# A minibinder for a bacterial Crp/Fnr family regulator, side chain by side chain

A lysine sat in the middle of the site, on a helix of our target, a bacterial Crp/Fnr family transcriptional regulator. It offered a binder two kinds of chemistry: a positive tip to pair with and a hydrocarbon stem to lean against.

The target sequence was: MGSTATNSSSDSHQPLSVPDILDTLQRGELWMINARRKNGLILRKPYHVDFAGPGAIIGGLFDKEVVDIIPVGSLSLLRPGQSSERQKAYLIRRQWVKLLKQITDKPIPEQRAQVILNQFENWFDLETAAQLSDETFALLIGVLPQTVRRVRNRVNRSEI

The starting minibinder, 74 residues long, was: MTREEIRRIAEEVVEELSEEIEELARSGPTPIQLIRLLDKLLREIAERIEDPEDAEYGKDLGMKILEEKYGDQF

The predicted pose of the binder on its target:
Amino acid sequence: MGSTATNSSSDSHQPLSVPDILDTLQRGELWMINARRKNGLILRKPYHVDFAGPGAIIGGLFDKEVVDIIPVGSLSLLRPGQSSERQKAYLIRRQWVKLLKQITDKPIPEQRAQVILNQFENWFDLETAAQLSDETFALLIGVLPQTVRRVRNRVNRSEI
Amino acid sequence: MTREEIRRIAEEVVEELSEEIEELARSGPTPIQLIRLLDKLLREIAERIEDPEDAEYGKDLGMKILEEKYGDQF
Repeated sequence: MGSTATNSSSDSHQPLSVPDILDTLQRGELWMINARRKNGLILRKPYHVDFAGPGAIIGGLFDKEVVDIIPVGSLSLLRPGQSSERQKAYLIRRQWVKLLKQITDKPIPEQRAQVILNQFENWFDLETAAQLSDETFALLIGVLPQTVRRVRNRVNRSEI
Repeated sequence: MTREEIRRIAEEVVEELSEEIEELARSGPTPIQLIRLLDKLLREIAERIEDPEDAEYGKDLGMKILEEKYGDQF
């Protein structure tokens, strides 16, 4: 079934497919993650993984190397307006990067997994965090998927 | 409004918020806390400037002043 959906991007408020969004980032276009929604974007690059949460800028020179993206929650992208909006979004992106780095700097893989699972629950909600795979969290924090699964299973068993 | 007057307003607002900025920098802000602080900075600058173009220039200056004074702390 040959869909033309990938050719339909003419207005910033129309839903874009994940491949369309990836293409815009690889071309160096700028977006802001909508600060008013619990949403975000995981950005896979050749040698690491970045996360951009609400209010963060994405695209431009620092995201041109992106090879894949994974939406978190109901992704909502806005075009940056005035220069002050871009400056704000840049500082917000830097803070999201710093928070992820603090998690990945922890030496114990199960501690990384526990913290990221707790943080995503707090940043977004239980349903959104539950929809992300063990492999996705593992990529984000540099651990094995089995590590994430063990921590998730421990939480489920303690619910009783 | 002259550009010097606009700059003075931006500097004044940053100085008025300096204690709040320094506390967040010391404590390590969450992204949500930083969003709220920056929205407050920009709103307070814009509230003191009637002309929309001047207000945008003032907000730009406010962000630059904040980055110059505190950028290493966030």

All structures and binding effects here were predicted by a model, so experiments might tell a different story.

At the start, the binder used mainly its second and third helices. From helix 2, Pro31, Leu34, Ile35 and Leu38 covered a largely nonpolar stretch of target that included Leu91, Ile92, Trp96 and Leu99, while Asp39 paired with that central lysine, Lys88. From helix 3, Asp60 hydrogen-bonded to target Ser83 and Gln87, Met63 lay against the target helix, and Glu67 paired with target Arg94. Each mutant was compared with its parent, the best design up to that point.

## 1. D39Q/K59H

D39Q/K59H was predicted to bind worse, so the starting design remained the parent. Binder Asp39 had formed a salt bridge with target Lys88, whereas Lys59 had only grazed target Ser84. The mutant could not be placed reliably on the target. Losing the charge pair was a plausible cause, although the two mutations were not separated.

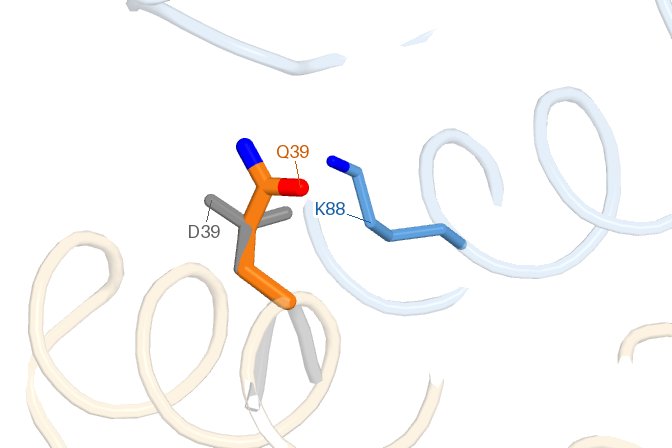
D39Q laid onto the parent's pose, with the old side chain in gray, the new one in orange and target Lys88 in blue. These views use one predicted model apiece and draw its polar contacts as dashes; the discussion ignores those that don't recur across predictions.

## 2. L66F

L66F was strongly favored by the calculation and became the parent. On binder helix 3, Leu66 had hardly reached target Leu91, but phenylalanine packed against it. The larger ring probably covered that nonpolar side chain more fully, outweighing the loss of a contact between binder Leu42 and target Ser84.

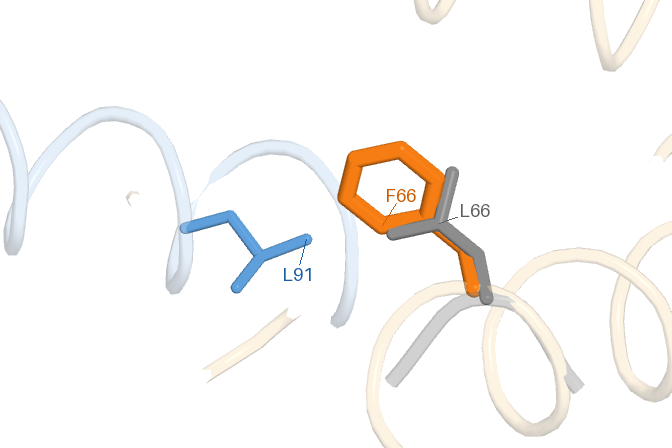
L66F beside target Leu91.

## 3. I35D/K59E

I35D/K59E was predicted to be beneficial, and both mutations were carried forward. On helix 2, Asp35 kept isoleucine's contact with target Ile92 and added a salt bridge to Lys88. Binder Glu59 stayed at the margin, brushing target Gln82 and Ser84, and binder Leu42 regained its contact with Ser84. The new charge pair offered an attractive explanation, but the charge reversal at position 59 may also have contributed.

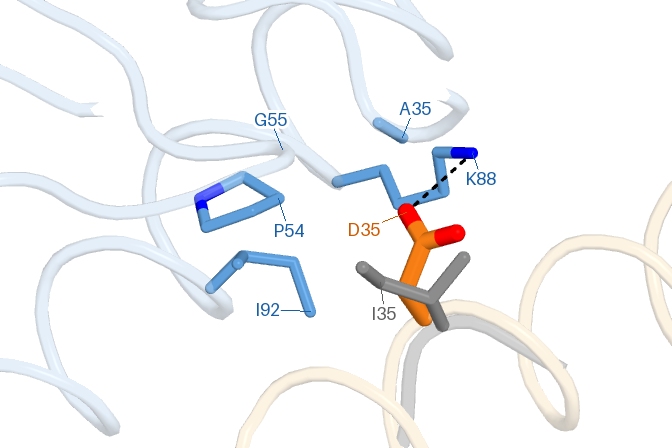
I35D among target Ala35, Pro54, Gly55, Lys88 and Ile92.

## 4. L38K/F66L

L38K/F66L was expected to be a much weaker binder and was set aside. In the parent, Leu38 had rested on target Lys88 and Leu91, with Phe66 also covering Leu91. No dependable complex emerged for the mutant. It gave up the useful ring and put a positive charge near Lys88, probably spoiling the packing around Leu91 from both binder helices.

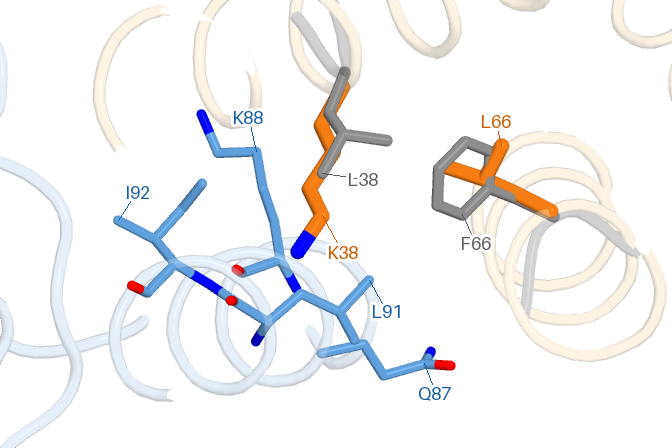
L38K/F66L laid onto the parent's pose, with target Gln87, Lys88, Leu91 and Ile92.

## 5. E56S/M63Q

The calculation strongly disfavored E56S/M63Q, and the parent stayed. On helix 3, Glu56 had lain against target Gln82, and Met63 against Ser84, Gln87 and Lys88. The mutant's binding mode was uncertain. Glutamine has roughly methionine's length, but its polar amide may have been costly to bury; shortening residue 56 could have mattered too.

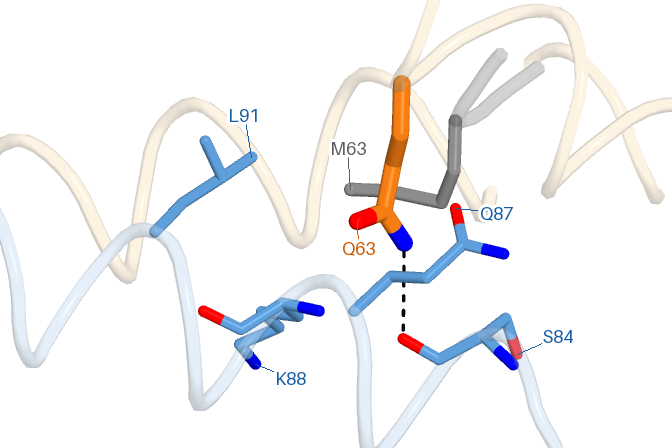
M63Q with target Ser84, Gln87, Lys88 and Leu91.

## 6. D35Y/E59K

D35Y/E59K was predicted to bind far worse and was dropped. Binder Tyr35 touched the target's Ala35, Gly55, Lys88 and Ile92, but the aspartate's salt bridge was gone. Binder Lys59 merely skimmed target Ser84. Removing two acids near a target lysine, or forcing in a ring, may have cost more than the broader contact returned.

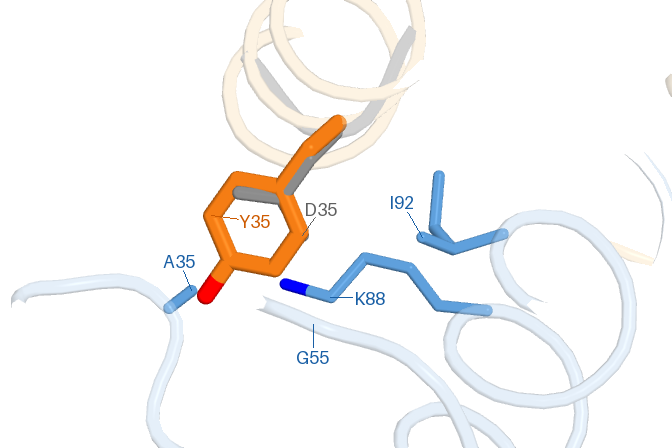
D35Y with target Ala35, Gly55, Lys88 and Ile92.

## 7. D39W

D39W was predicted to be deleterious and was not kept. The salt bridge from binder helix 2 to target Lys88 gave way to a glancing touch from tryptophan. This single mutation suggested that position 39 was valuable for its charge, in keeping with the earlier mutant that carried glutamine there.

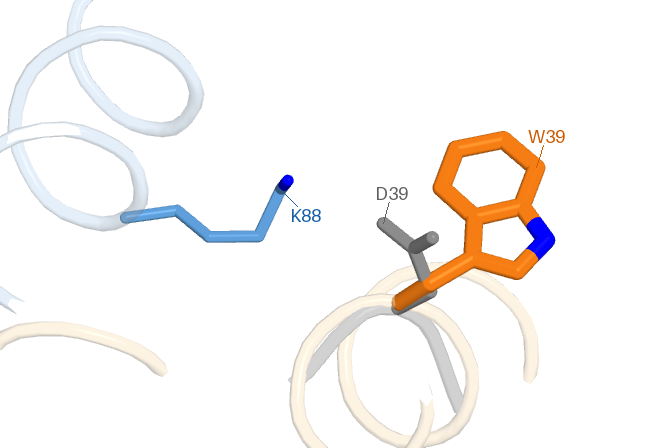
D39W beside target Lys88.

## 8. F66S/E67K

F66S/E67K was heavily disfavored by the calculation, leaving the parent in place. These neighbors on helix 3 had done different jobs, Phe66 covering target Leu91 and Glu67 pairing with Arg94. Without a trustworthy pose, the explanation rested on chemistry: serine was probably too small and polar to cover the leucine, and lysine could have repelled the arginine.

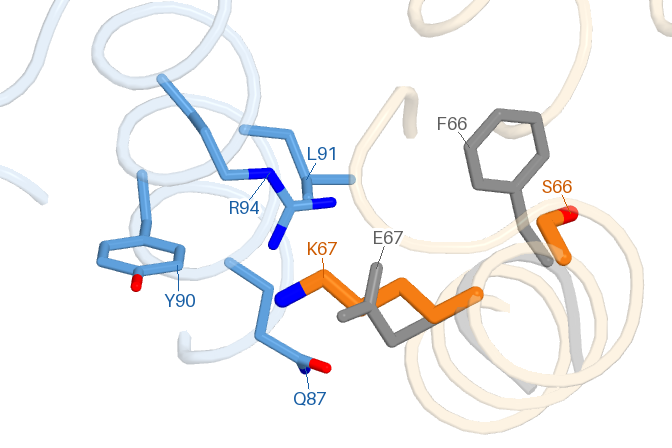
F66S/E67K laid onto the parent's pose, with target Gln87, Tyr90, Leu91 and Arg94.

## 9. M63D/F66Y

Much weaker binding was predicted for M63D/F66Y, which was discarded. Binder Met63 and Phe66 had supplied nonpolar packing along the target helix from Ser84 to Leu91, and the mutant found no convincing placement. Burying a short, charged aspartate seemed a likely penalty, but the effect of tyrosine's added hydroxyl could not be judged separately.

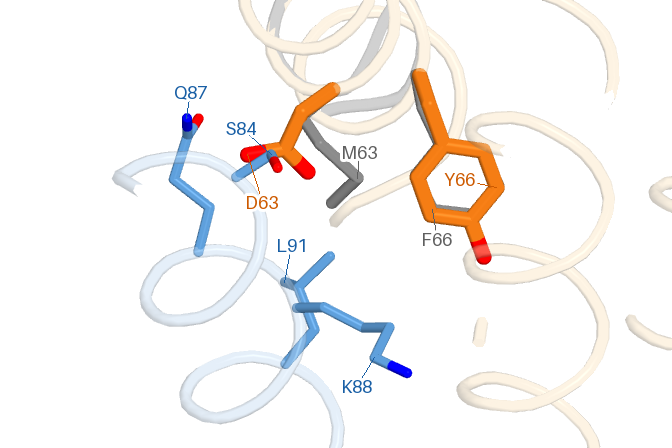
M63D/F66Y laid onto the parent's pose, with target Ser84, Gln87, Lys88 and Leu91.

## 10. I32F/D35Q

I32F/D35Q was expected to be a stronger binder and became the new parent. On helix 2, Ile32 had contacted only target Trp123, while phenylalanine reached Pro54 and Trp96 as well. Binder Gln35 gave up the salt bridge to target Lys88 and settled against Ala35 and Ile92. Aromatic rings pack well with proline and tryptophan, which may explain the gain, though neither mutation was tried alone.

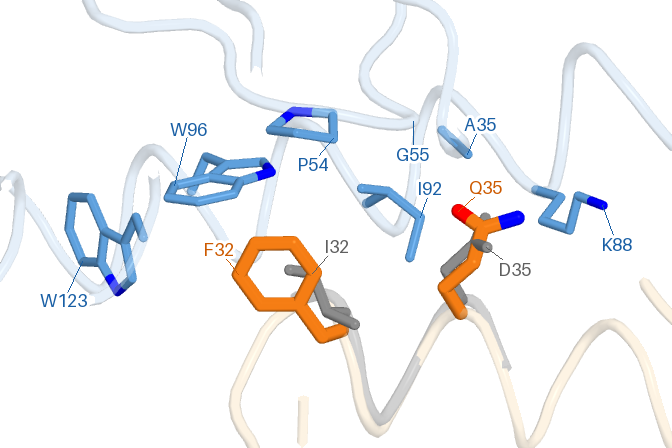
I32F/D35Q with target Ala35, Pro54, Lys88, Ile92, Trp96 and Trp123.

## 11. Q35S/E56P

Q35S/E56P was predicted to bind worse and was left behind. Binder Ser35 kept contact with target Ile92 and hydrogen-bonded to Lys88, while Pro56 still touched target Gln82 but lacked glutamate's hydrogen bond to it. Elsewhere, binder Leu34 gained contact with target Leu91, but the binder lost Pro29's backbone hydrogen bond to Gln95 and Leu42's contact with Ser84. Proline may have disturbed helix 3, or serine may have filled its space less well.

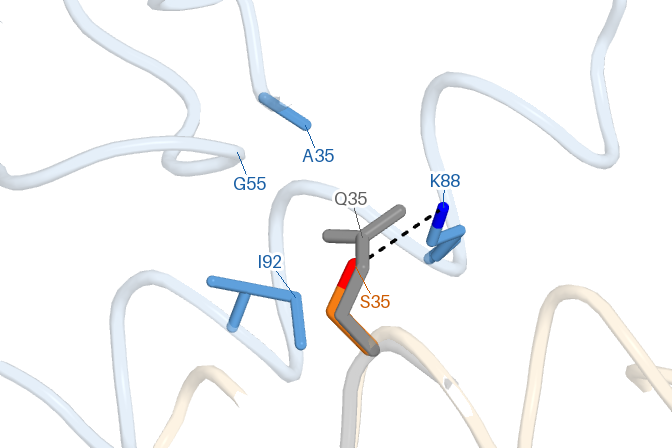
Q35S with target Ala35, Gly55, Lys88 and Ile92.

## 12. K64Q/F74H

K64Q/F74H was disfavored by the calculation, so the parent was retained. Binder residue 64 scarcely met target Gln87 in either form, and terminal His74 lost phenylalanine's faint contacts with target Arg94, Gln95 and Lys98. Binder Asp60 traded its hydrogen bonds to target Ser83 and Gln87 for one to the Ser84 backbone, and binder Gly71 lost its bond to Arg94. The local contacts explained little, so the cost may have been indirect.

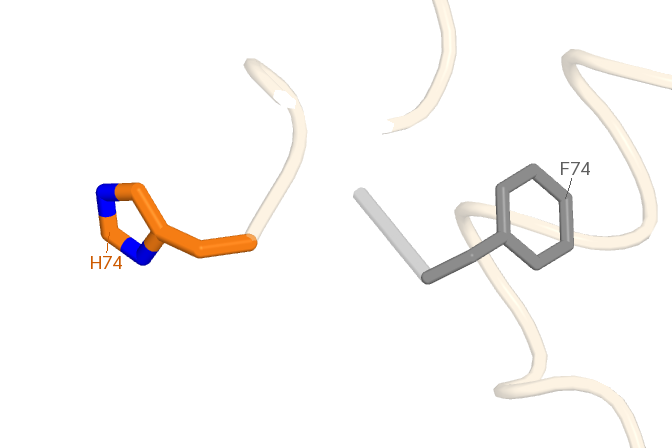
F74H with the parent laid onto the mutant's pose and no target residue near enough to draw.

## 13. Q35W

Q35W was expected to be a weaker binder and was not adopted. Tryptophan preserved glutamine's contacts with target Ala35 and Ile92 and added Lys88, so the contacts alone did not account for the result. A rigid ring may have fitted awkwardly or shielded the lysine's charge from water.

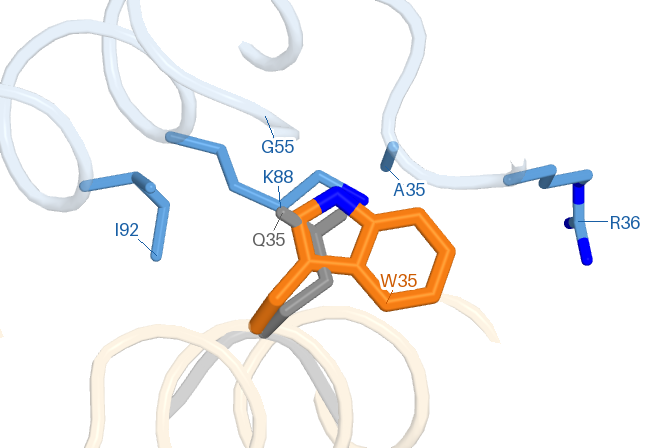
Q35W with target Ala35, Arg36, Gly55, Lys88 and Ile92.

## 14. L34M/K64A

L34M/K64A was predicted to be about neutral, and the parent stood. On helix 2, Met34 added target Leu91 to leucine's contacts with Ile92 and Gln95, while Ala64 lost a marginal touch on target Gln87. Helix 3 gained hydrogen bonds to target Gln82, but bonds to Gln95 and Ser83 disappeared, as did binder Gln35's packing against Ile92. The gains and losses may have cancelled.

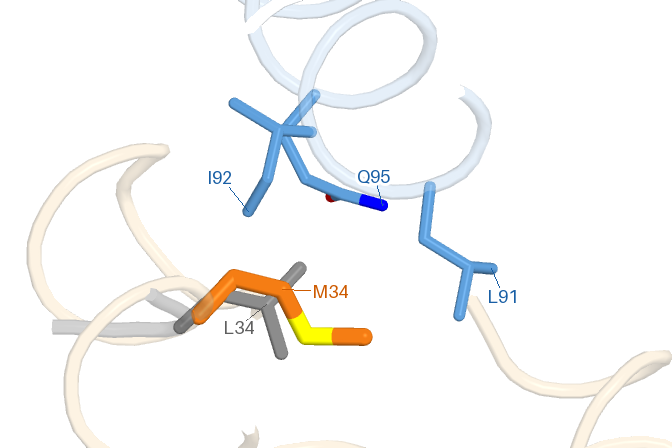
L34M with target Leu91, Ile92 and Gln95.

## 15. Q35F

Q35F was predicted to be strongly deleterious and was rejected. Where glutamine had met target Ala35 and Ile92, phenylalanine also reached Gly55 and Lys88, as tyrosine had. Aromatic rings thus seemed ill suited to this partly polar corner. Size could not be the whole reason, since the larger tryptophan had cost less.

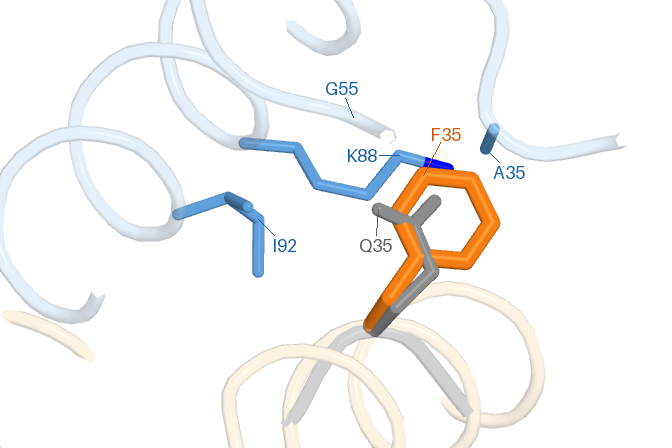
Q35F with target Ala35, Gly55, Lys88 and Ile92.

## 16. E59M

E59M left predicted binding essentially unchanged and was not carried forward. Binder Glu59 had only brushed target Gln82 and Ser84, and methionine brushed Ser84 alone, while binder Leu34 picked up contact with target Leu91. The negative charge at this edge position appeared dispensable, at least in this parent.

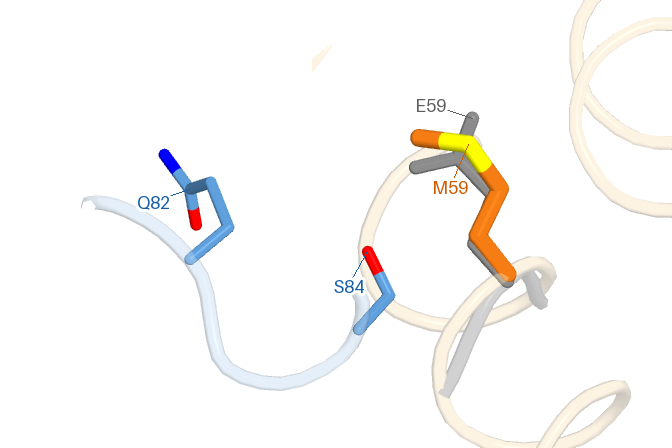
E59M with target Gln82 and Ser84.

## What the target wanted from a binder

The best design overall was mutant 10, which differed from the start by I32F/I35Q/K59E/L66F. It was predicted to bind far better than the start, with a confidently modelled interface.

Its sequence was: MTREEIRRIAEEVVEELSEEIEELARSGPTPFQLQRLLDKLLREIAERIEDPEDAEYGEDLGMKIFEEKYGDQF

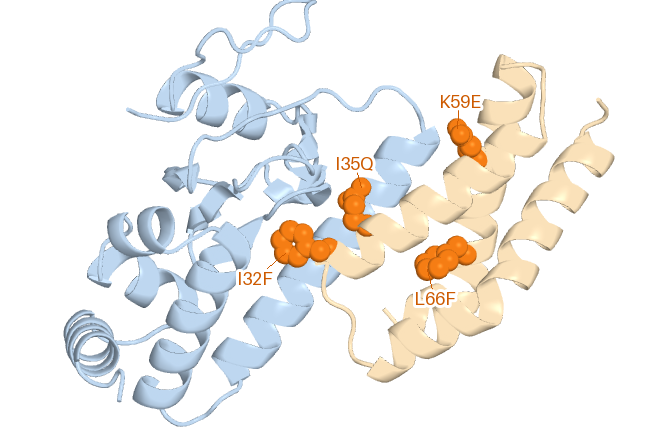
The final complex, with the target in pale blue, the binder in pale orange and the side chains of I32F/I35Q/K59E/L66F as orange spheres.

The predictions favored a nonpolar core with well-placed polar partners. The clearest gain was phenylalanine at binder position 66, over target Leu91. A second phenylalanine at 32, against target Pro54, Trp96 and Trp123, was favored together with glutamine at 35. Binder Pro31, Leu34, Leu38 and Met63 completed the core. Around it, binder Asp39 and Glu67 answered the charges of target Lys88 and Arg94, while Glu56 and Asp60 hydrogen-bonded to target Gln82, Ser83 and Gln87. Methionine appeared tolerated at binder positions 34 and 59.

The calculations argued against aromatic rings at binder position 35 and against losing the acid at 39. They also disfavored mutants with charged or polar residues at 38, 63 or 66, lysine at 67, serine or proline at 56, or histidine at 74, although that evidence came only from paired mutations. Overall, they favored rings against the target's nonpolar patches, and acidic or modest polar side chains near the tip of its central lysine.